Tuning a nanobody against the toxin RelE

How can one binder suit a surface where oily and charged side chains sit side by side? This site on RelE, an addiction module toxin from the Patescibacteria group, mixes leucines and aromatic rings with lysines and glutamates across helices and loops. All structures and binding effects described here are computed rather than measured.

Target sequence: MANSPKLNFVFSIEFKKILEKMAKKDKLGLKKIEDQIYKIISNPLVGKPLRNVMKNYRRVHIGHFVLVYKIENKEITFADYDHHDRIYKKYSFI

Starting nanobody: EVQLVESGGRLVRTGGSLRLSCAASGDTLIIFIIGWFRQAPGKEREVVAEIFYRAGGPWHADFVKGRFTISRDNAKNTVYLQMNSLKPEDTAVYYCAARSLSSENNEYDHWGQGTQVTVSS

Modelled complex:
Amino acid sequence: MANSPKLNFVFSIEFKKILEKMAKKDKLGLKKIEDQIYKIISNPLVGKPLRNVMKNYRRVHIGHFVLVYKIENKEITFADYDHHDRIYKKYSFI
Amino acid sequence: EVQLVESGGRLVRTGGSLRLSCAASGDTLIIFIIGWFRQAPGKEREVVAEIFYRAGGPWHADFVKGRFTISRDNAKNTVYLQMNSLKPEDTAVYYCAARSLSSENNEYDHWGQGTQVTVSS
């Protein structure tokens, strides 16, 4: 594989705060998220769609945690990362 | 703070090779992406290549594909740009830049001073 695809991607304000906290307290967790971000940018459809609440939102699992992102107009927004239980409640995953 | 220092720019002949280095220091844990940019006289600055600082692989602009390779050495906090088959149109000031986790507008928010690459006929 020669190149990653070039897509516009951004971090939401909330997601940046999560990553900054992890950089101080959980470097291994941060690495796992960064690996997953790379995979998503390379293939944005790798996550599963949200079915019942949020248009264009997708998710992937990292252990017991869930990384949430959105695709709109060829731009990927990384929106949230939290424990499965809290993500389920917040985004109404069924 | 993050500091980025480029090195390795010099005069080379057409068809030659050159490796640029970008050494990062300071609070490097906040770096997410390092990019190489170039700016020729009278032209707009343009992205040449990007790489995730710790995870993932490289991206290269089409105009350098097959000739330039971005890489990283995590142990040395250094990112490289290997430039092969150099052409006079590659003459430019080359900059490394970082996109940090703290960038509010998701732009490259740390820049080096630049290093001059000149490719002679």

Numbering runs sequentially along each chain and follows no antibody scheme. Each candidate is built from and compared with the parent, the best design so far.

1. Should p.Phe32Asn + p.Glu50Gln be avoided? Yes, predicted binding drops sharply. In the parent, Phe32 of CDR1 rests against target Phe9, Phe11, Glu34 and Ile37, while Glu50 of CDR2 forms a salt bridge with target Lys6. The candidate cannot be placed reliably. Losing the ring, the charge or both may be responsible.

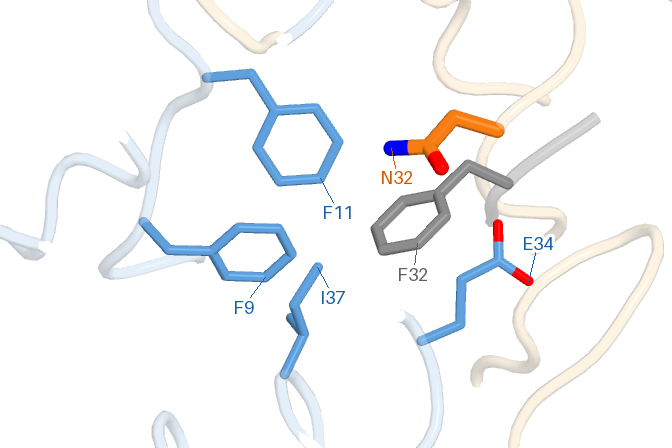
The change p.Phe32Asn, old side chain gray and new orange, with target Phe9, Phe11, Glu34 and Ile37 in blue. In every panel, a dashed line is a polar contact in that particular model; the text follows the consensus of the predictions, so the two can differ.

2. Does p.Leu29Met + p.Arg54Asn + p.Glu104Tyr make the association less stable? No, predicted stability is about the same. Binder position 54 trades its salt bridge with target Glu34 for hydrogen bonds, and meets target Lys31. Met29 leaves target Lys27, and Tyr104 lacks the earlier backbone hydrogen bond to target Lys16. Gains and losses may cancel, and the parent stays.

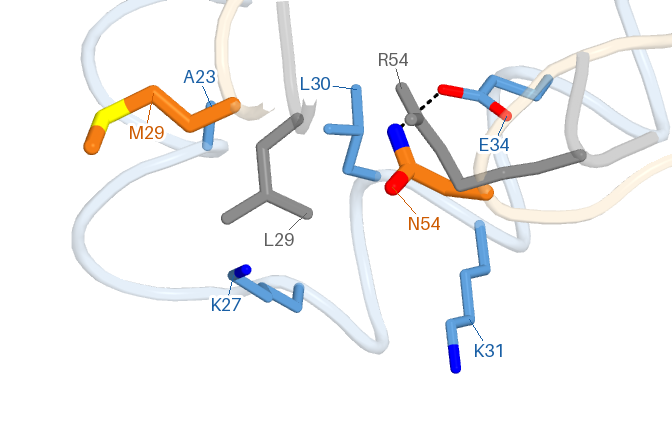
The changes p.Arg54Asn + p.Leu29Met, with target Ala23, Lys27, Lys31 and Glu34.

3. If the p.Arg54Phe variant were made, would it lose grip? No, its modelled grip is much the same, and it is not kept. The ring lies against target Lys31 and Glu34, perhaps offsetting the lost salt bridge and binder Arg99's lost contacts with target Phe9.

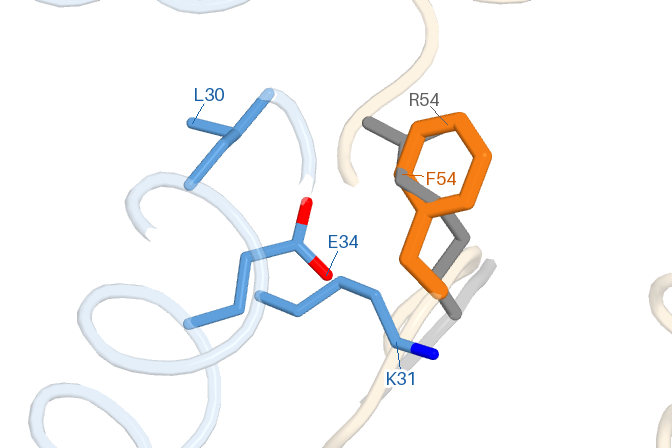
The change p.Arg54Phe beside target Leu30, Lys31 and Glu34.

4. Does p.Phe52Tyr + p.Arg99Lys hurt or help? It hurts predicted binding. The parent's Phe52 contacts target Tyr38 and Ile41, while its Arg99 lies against target Phe9 and hydrogen-bonds to that residue's backbone. Both changes look conservative, yet no dependable complex emerges to show which matters.

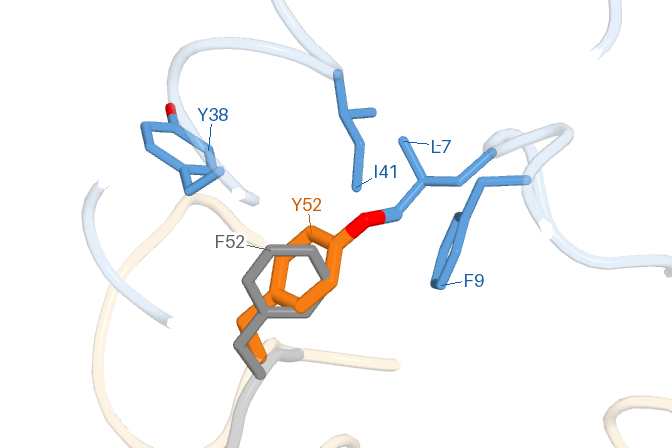
The change p.Phe52Tyr among target Leu7, Phe9, Tyr38 and Ile41.

5. Should p.Leu101Asn be avoided? Yes, computed binding drops. In the binder's CDR3, Leu101 touches target Phe11 and Leu19, whereas asparagine retains only Leu19. A polar amide probably suits these oily neighbours less well.

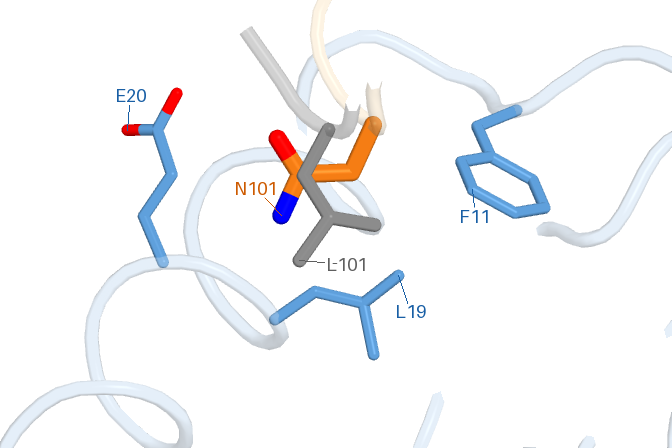
The change p.Leu101Asn near target Phe11, Leu19 and Glu20.

6. Does p.Leu29Asp + p.Arg99Met + p.Leu101Asn destabilize the association? Yes, it is predicted to be far less stable, with no trustworthy binding geometry. The replaced residues contact target Lys27, Phe9, and the Phe11 and Leu19 patch, respectively. Asn101 is unfavorable alone, and one or both of the other changes seem to add to the cost.

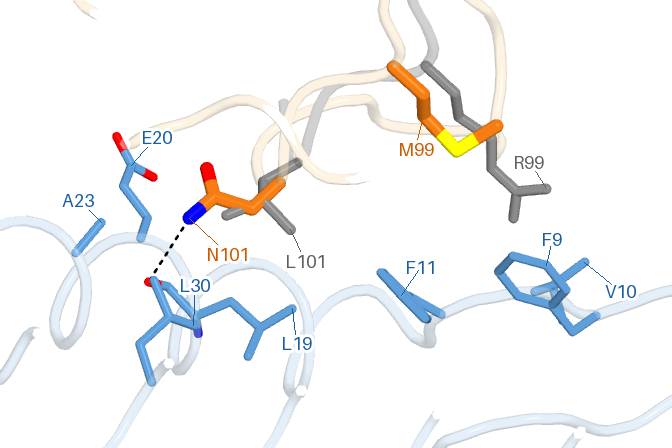
The changes p.Leu101Asn + p.Arg99Met, with target Phe9, Val10, Phe11 and Leu19.

7. Would a p.Arg54Leu variant lose its grip? No, its grip is expected to tighten. The salt bridge goes, but leucine nestles against target Lys27, Leu30, Lys31 and Glu34, with a backbone hydrogen bond to Glu34. Lysine and glutamate have hydrocarbon stems, which leucine may fit better than phenylalanine or asparagine does. This candidate becomes the parent.

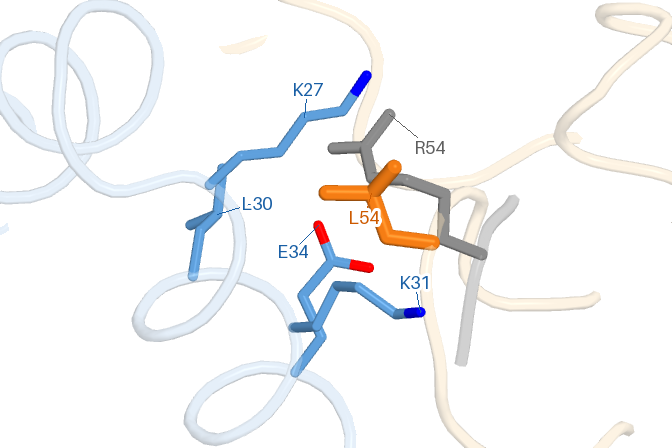
The change p.Arg54Leu beside target Lys27, Leu30, Lys31 and Glu34.

8. Can you say whether p.Leu101Asp hurts or helps? It hurts predicted binding badly, leaving no reliable placement. The parent's Leu101 contacts target Phe11, Leu19 and Glu20. Aspartate would put a negative charge beside oily groups and another acid, plausibly a worse mismatch than neutral asparagine.

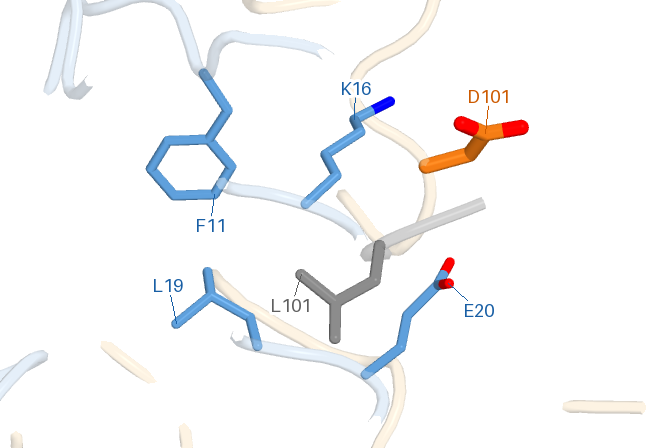
The p.Leu101Asp variant laid onto the parent's pose, with target Phe11, Lys16, Leu19 and Glu20.

9. Should p.Phe32Leu + p.Leu54Gly + p.Ala55Gly be avoided? Yes, modelled binding falls steeply. The binder shifts, and its Leu32 keeps target Phe11 but loses Phe9. Both glycines retain backbone hydrogen bonds to target Glu34 but give up packing along its helix. Lost packing and a floppier loop are plausible causes, though no change is isolated.

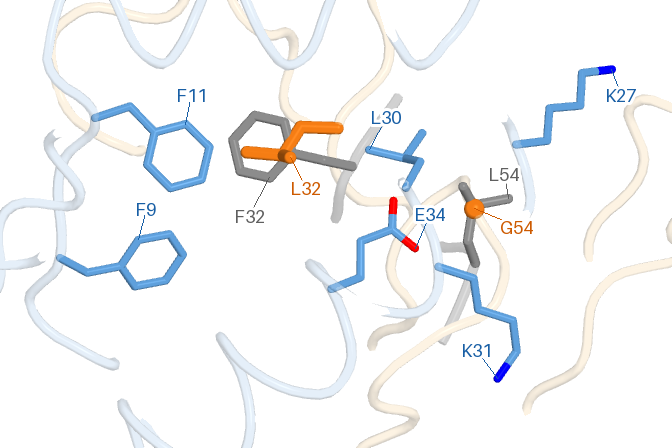
The changes p.Leu54Gly + p.Phe32Leu, with target Phe9, Phe11, Leu30, Lys31 and Glu34.

10. Does p.Phe32Leu + p.Gly57Ala make the complex less stable? No, predicted stability rises, and both changes carry forward. Here binder Leu32 keeps target Phe9 and Phe11 and adds Glu34. Ala57 settles against target Tyr38, which glycine only grazes. Either could supply the gain, but a change from an unfavorable combination can evidently belong in a favorable one.

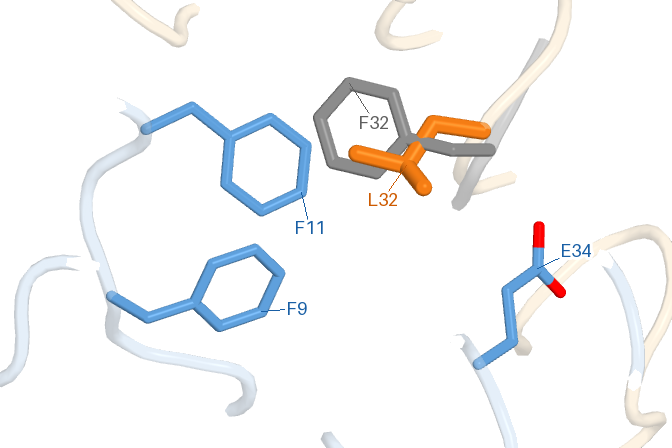
The change p.Phe32Leu near target Phe9, Phe11 and Glu34.

11. If p.Tyr53Arg were made, would the binder lose grip? Yes, its computed grip loosens greatly. Tyrosine only brushes target Glu34, and arginine only brushes target Leu30 and Glu34. Binder Phe52 loses contact with target Leu7, but these differences do not explain so large an effect.

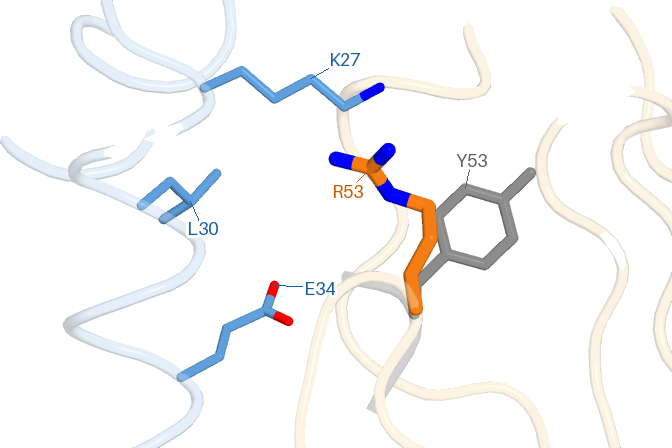
The change p.Tyr53Arg near target Lys27, Leu30 and Glu34.

12. Does p.Leu29Ser + p.Ile33Leu + p.Pro58Arg hurt or help? It helps predicted binding, and all three enter the parent. Binder position 29 remains peripheral, position 33 keeps target Phe9 but releases Leu7, and position 58 loses a backbone hydrogen bond to target Tyr38. The benefit may be indirect: binder Ser102 gains a hydrogen bond to target Glu20, and binder Asn106 gains one to the backbone of target Phe11.

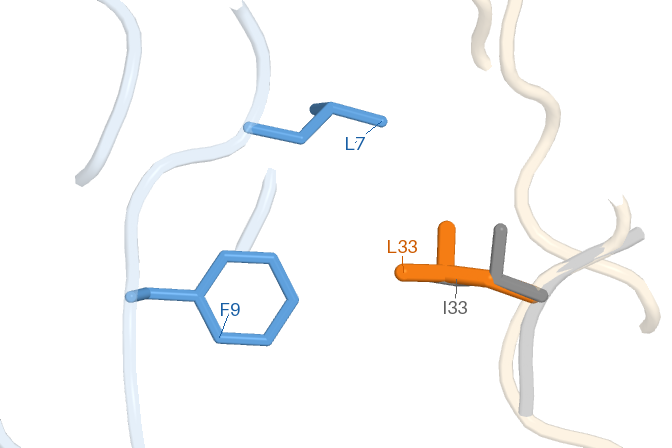
The change p.Ile33Leu beside target Leu7 and Phe9.

13. Should p.Leu33Asn + p.Ala55Phe + p.Glu104Asp be avoided? Yes, predicted binding plunges, and the binder's position becomes uncertain. In the parent, these residues meet target Phe9, the Glu34 and Asp35 pair, and Lys16, respectively. Asn33 may be too polar or Phe55 too bulky, but the effects cannot be separated.

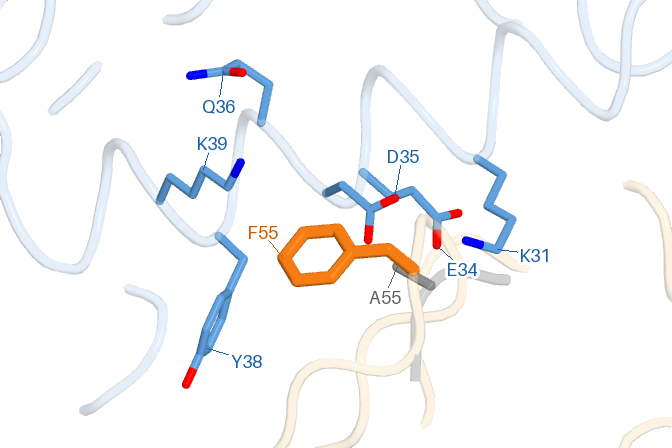
The change p.Ala55Phe, with the variant laid onto the parent's pose near target Glu34, Asp35 and Tyr38.

14. Does p.Leu33Ile make the association less stable? Yes, computed stability falls. Isoleucine touches target Leu7 as well as Phe9, but binder Trp59 loses target Leu7 and binder Ser102 loses target Glu20. This reversal isolates a preference for leucine, perhaps because its shape better accommodates other contacts.

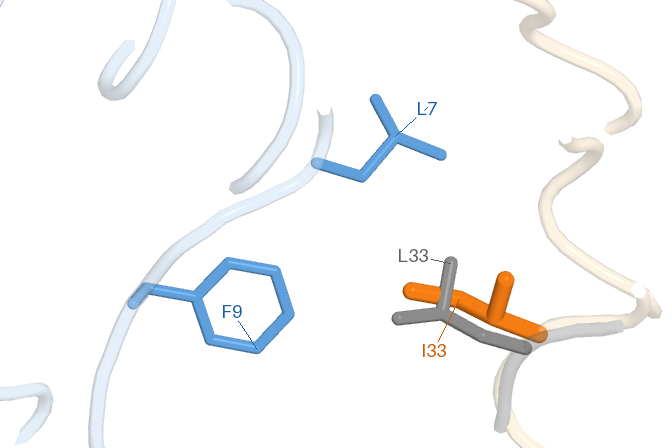
The change p.Leu33Ile beside target Leu7 and Phe9.

15. Would a p.Leu33Ile + p.Arg99Ile + p.Asn106Tyr variant lose grip? Yes, its predicted grip is far looser. Binder positions 99 and 106 lose their hydrogen bonds to the target backbone at Phe9 and Phe11. Both now touch target Pro5, and Tyr106 bonds to the backbone of target Leu7 instead. This rearrangement probably compounds the cost of Ile33, which here scarcely reaches the target.

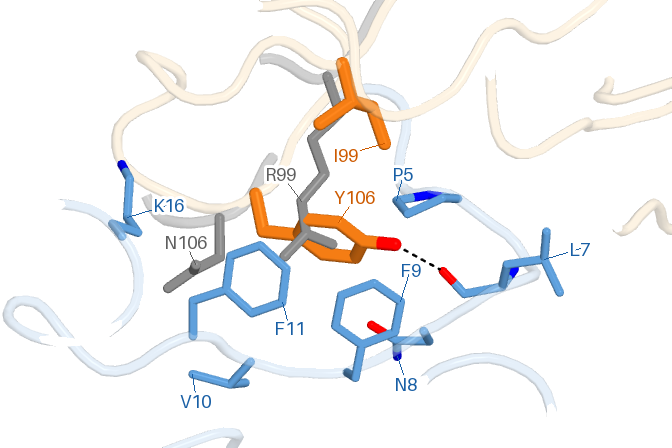
The changes p.Asn106Tyr + p.Arg99Ile, with target Pro5, Leu7, Phe9, Val10 and Phe11.

16. Does p.Ser29Asp + p.Leu54Arg + p.Ser102Thr hurt or help? Neither: predicted binding is about the same, and the parent stays. Asp29 and Arg54 form salt bridges with target Lys27 and Glu34, respectively, while Thr102 lacks serine's hydrogen bond to target Glu20. Arginine here preserves leucine's packing along the helix, which may explain why it is tolerated, though the accompanying changes could also compensate.

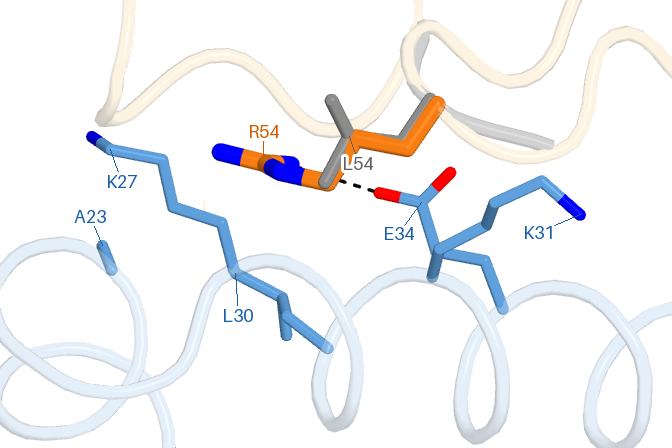
The change p.Leu54Arg beside target Lys27, Leu30, Lys31 and Glu34.

The best design overall is candidate 12, predicted to bind far better than the start. It carries p.Leu29Ser + p.Phe32Leu + p.Ile33Leu + p.Arg54Leu + p.Gly57Ala + p.Pro58Arg.

Final sequence: EVQLVESGGRLVRTGGSLRLSCAASGDTSIILLIGWFRQAPGKEREVVAEIFYLAGARWHADFVKGRFTISRDNAKNTVYLQMNSLKPEDTAVYYCAARSLSSENNEYDHWGQGTQVTVSS

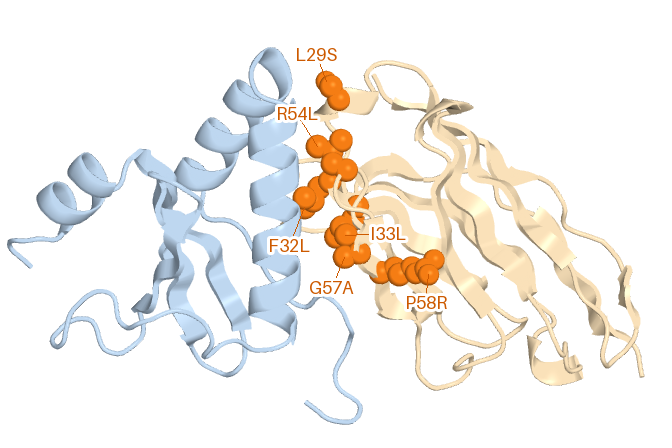
The whole final complex, with the target pale blue, the binder pale orange and side chains that differ from the start as orange spheres.

What does this target want from a binder? The predictions favor well-fitted nonpolar side chains, even beside charged residues. Single changes support leucine at binder position 33 against target Phe9, at 54 against target Leu30, Lys31 and Glu34, and at 101 near target Leu19. The binder's Leu32, Phe52, Ala55, Ala57 and Trp59 extend this packing, although none is tested alone.

The favored design also has polar groups in CDR3. Binder Arg99 and Asn106 hydrogen-bond to the target backbone, Ser102 bonds to target Glu20, and the backbone at binder positions 103 and 104 holds target Lys16.

The predictions argue against asparagine or aspartate at binder position 101, arginine at 53 and isoleucine at 33. More tentatively, since the evidence comes from combinations, they discourage glycines at 54 and 55, bulk at 55 and replacing Arg99. Extra salt bridges do not guarantee better predicted binding.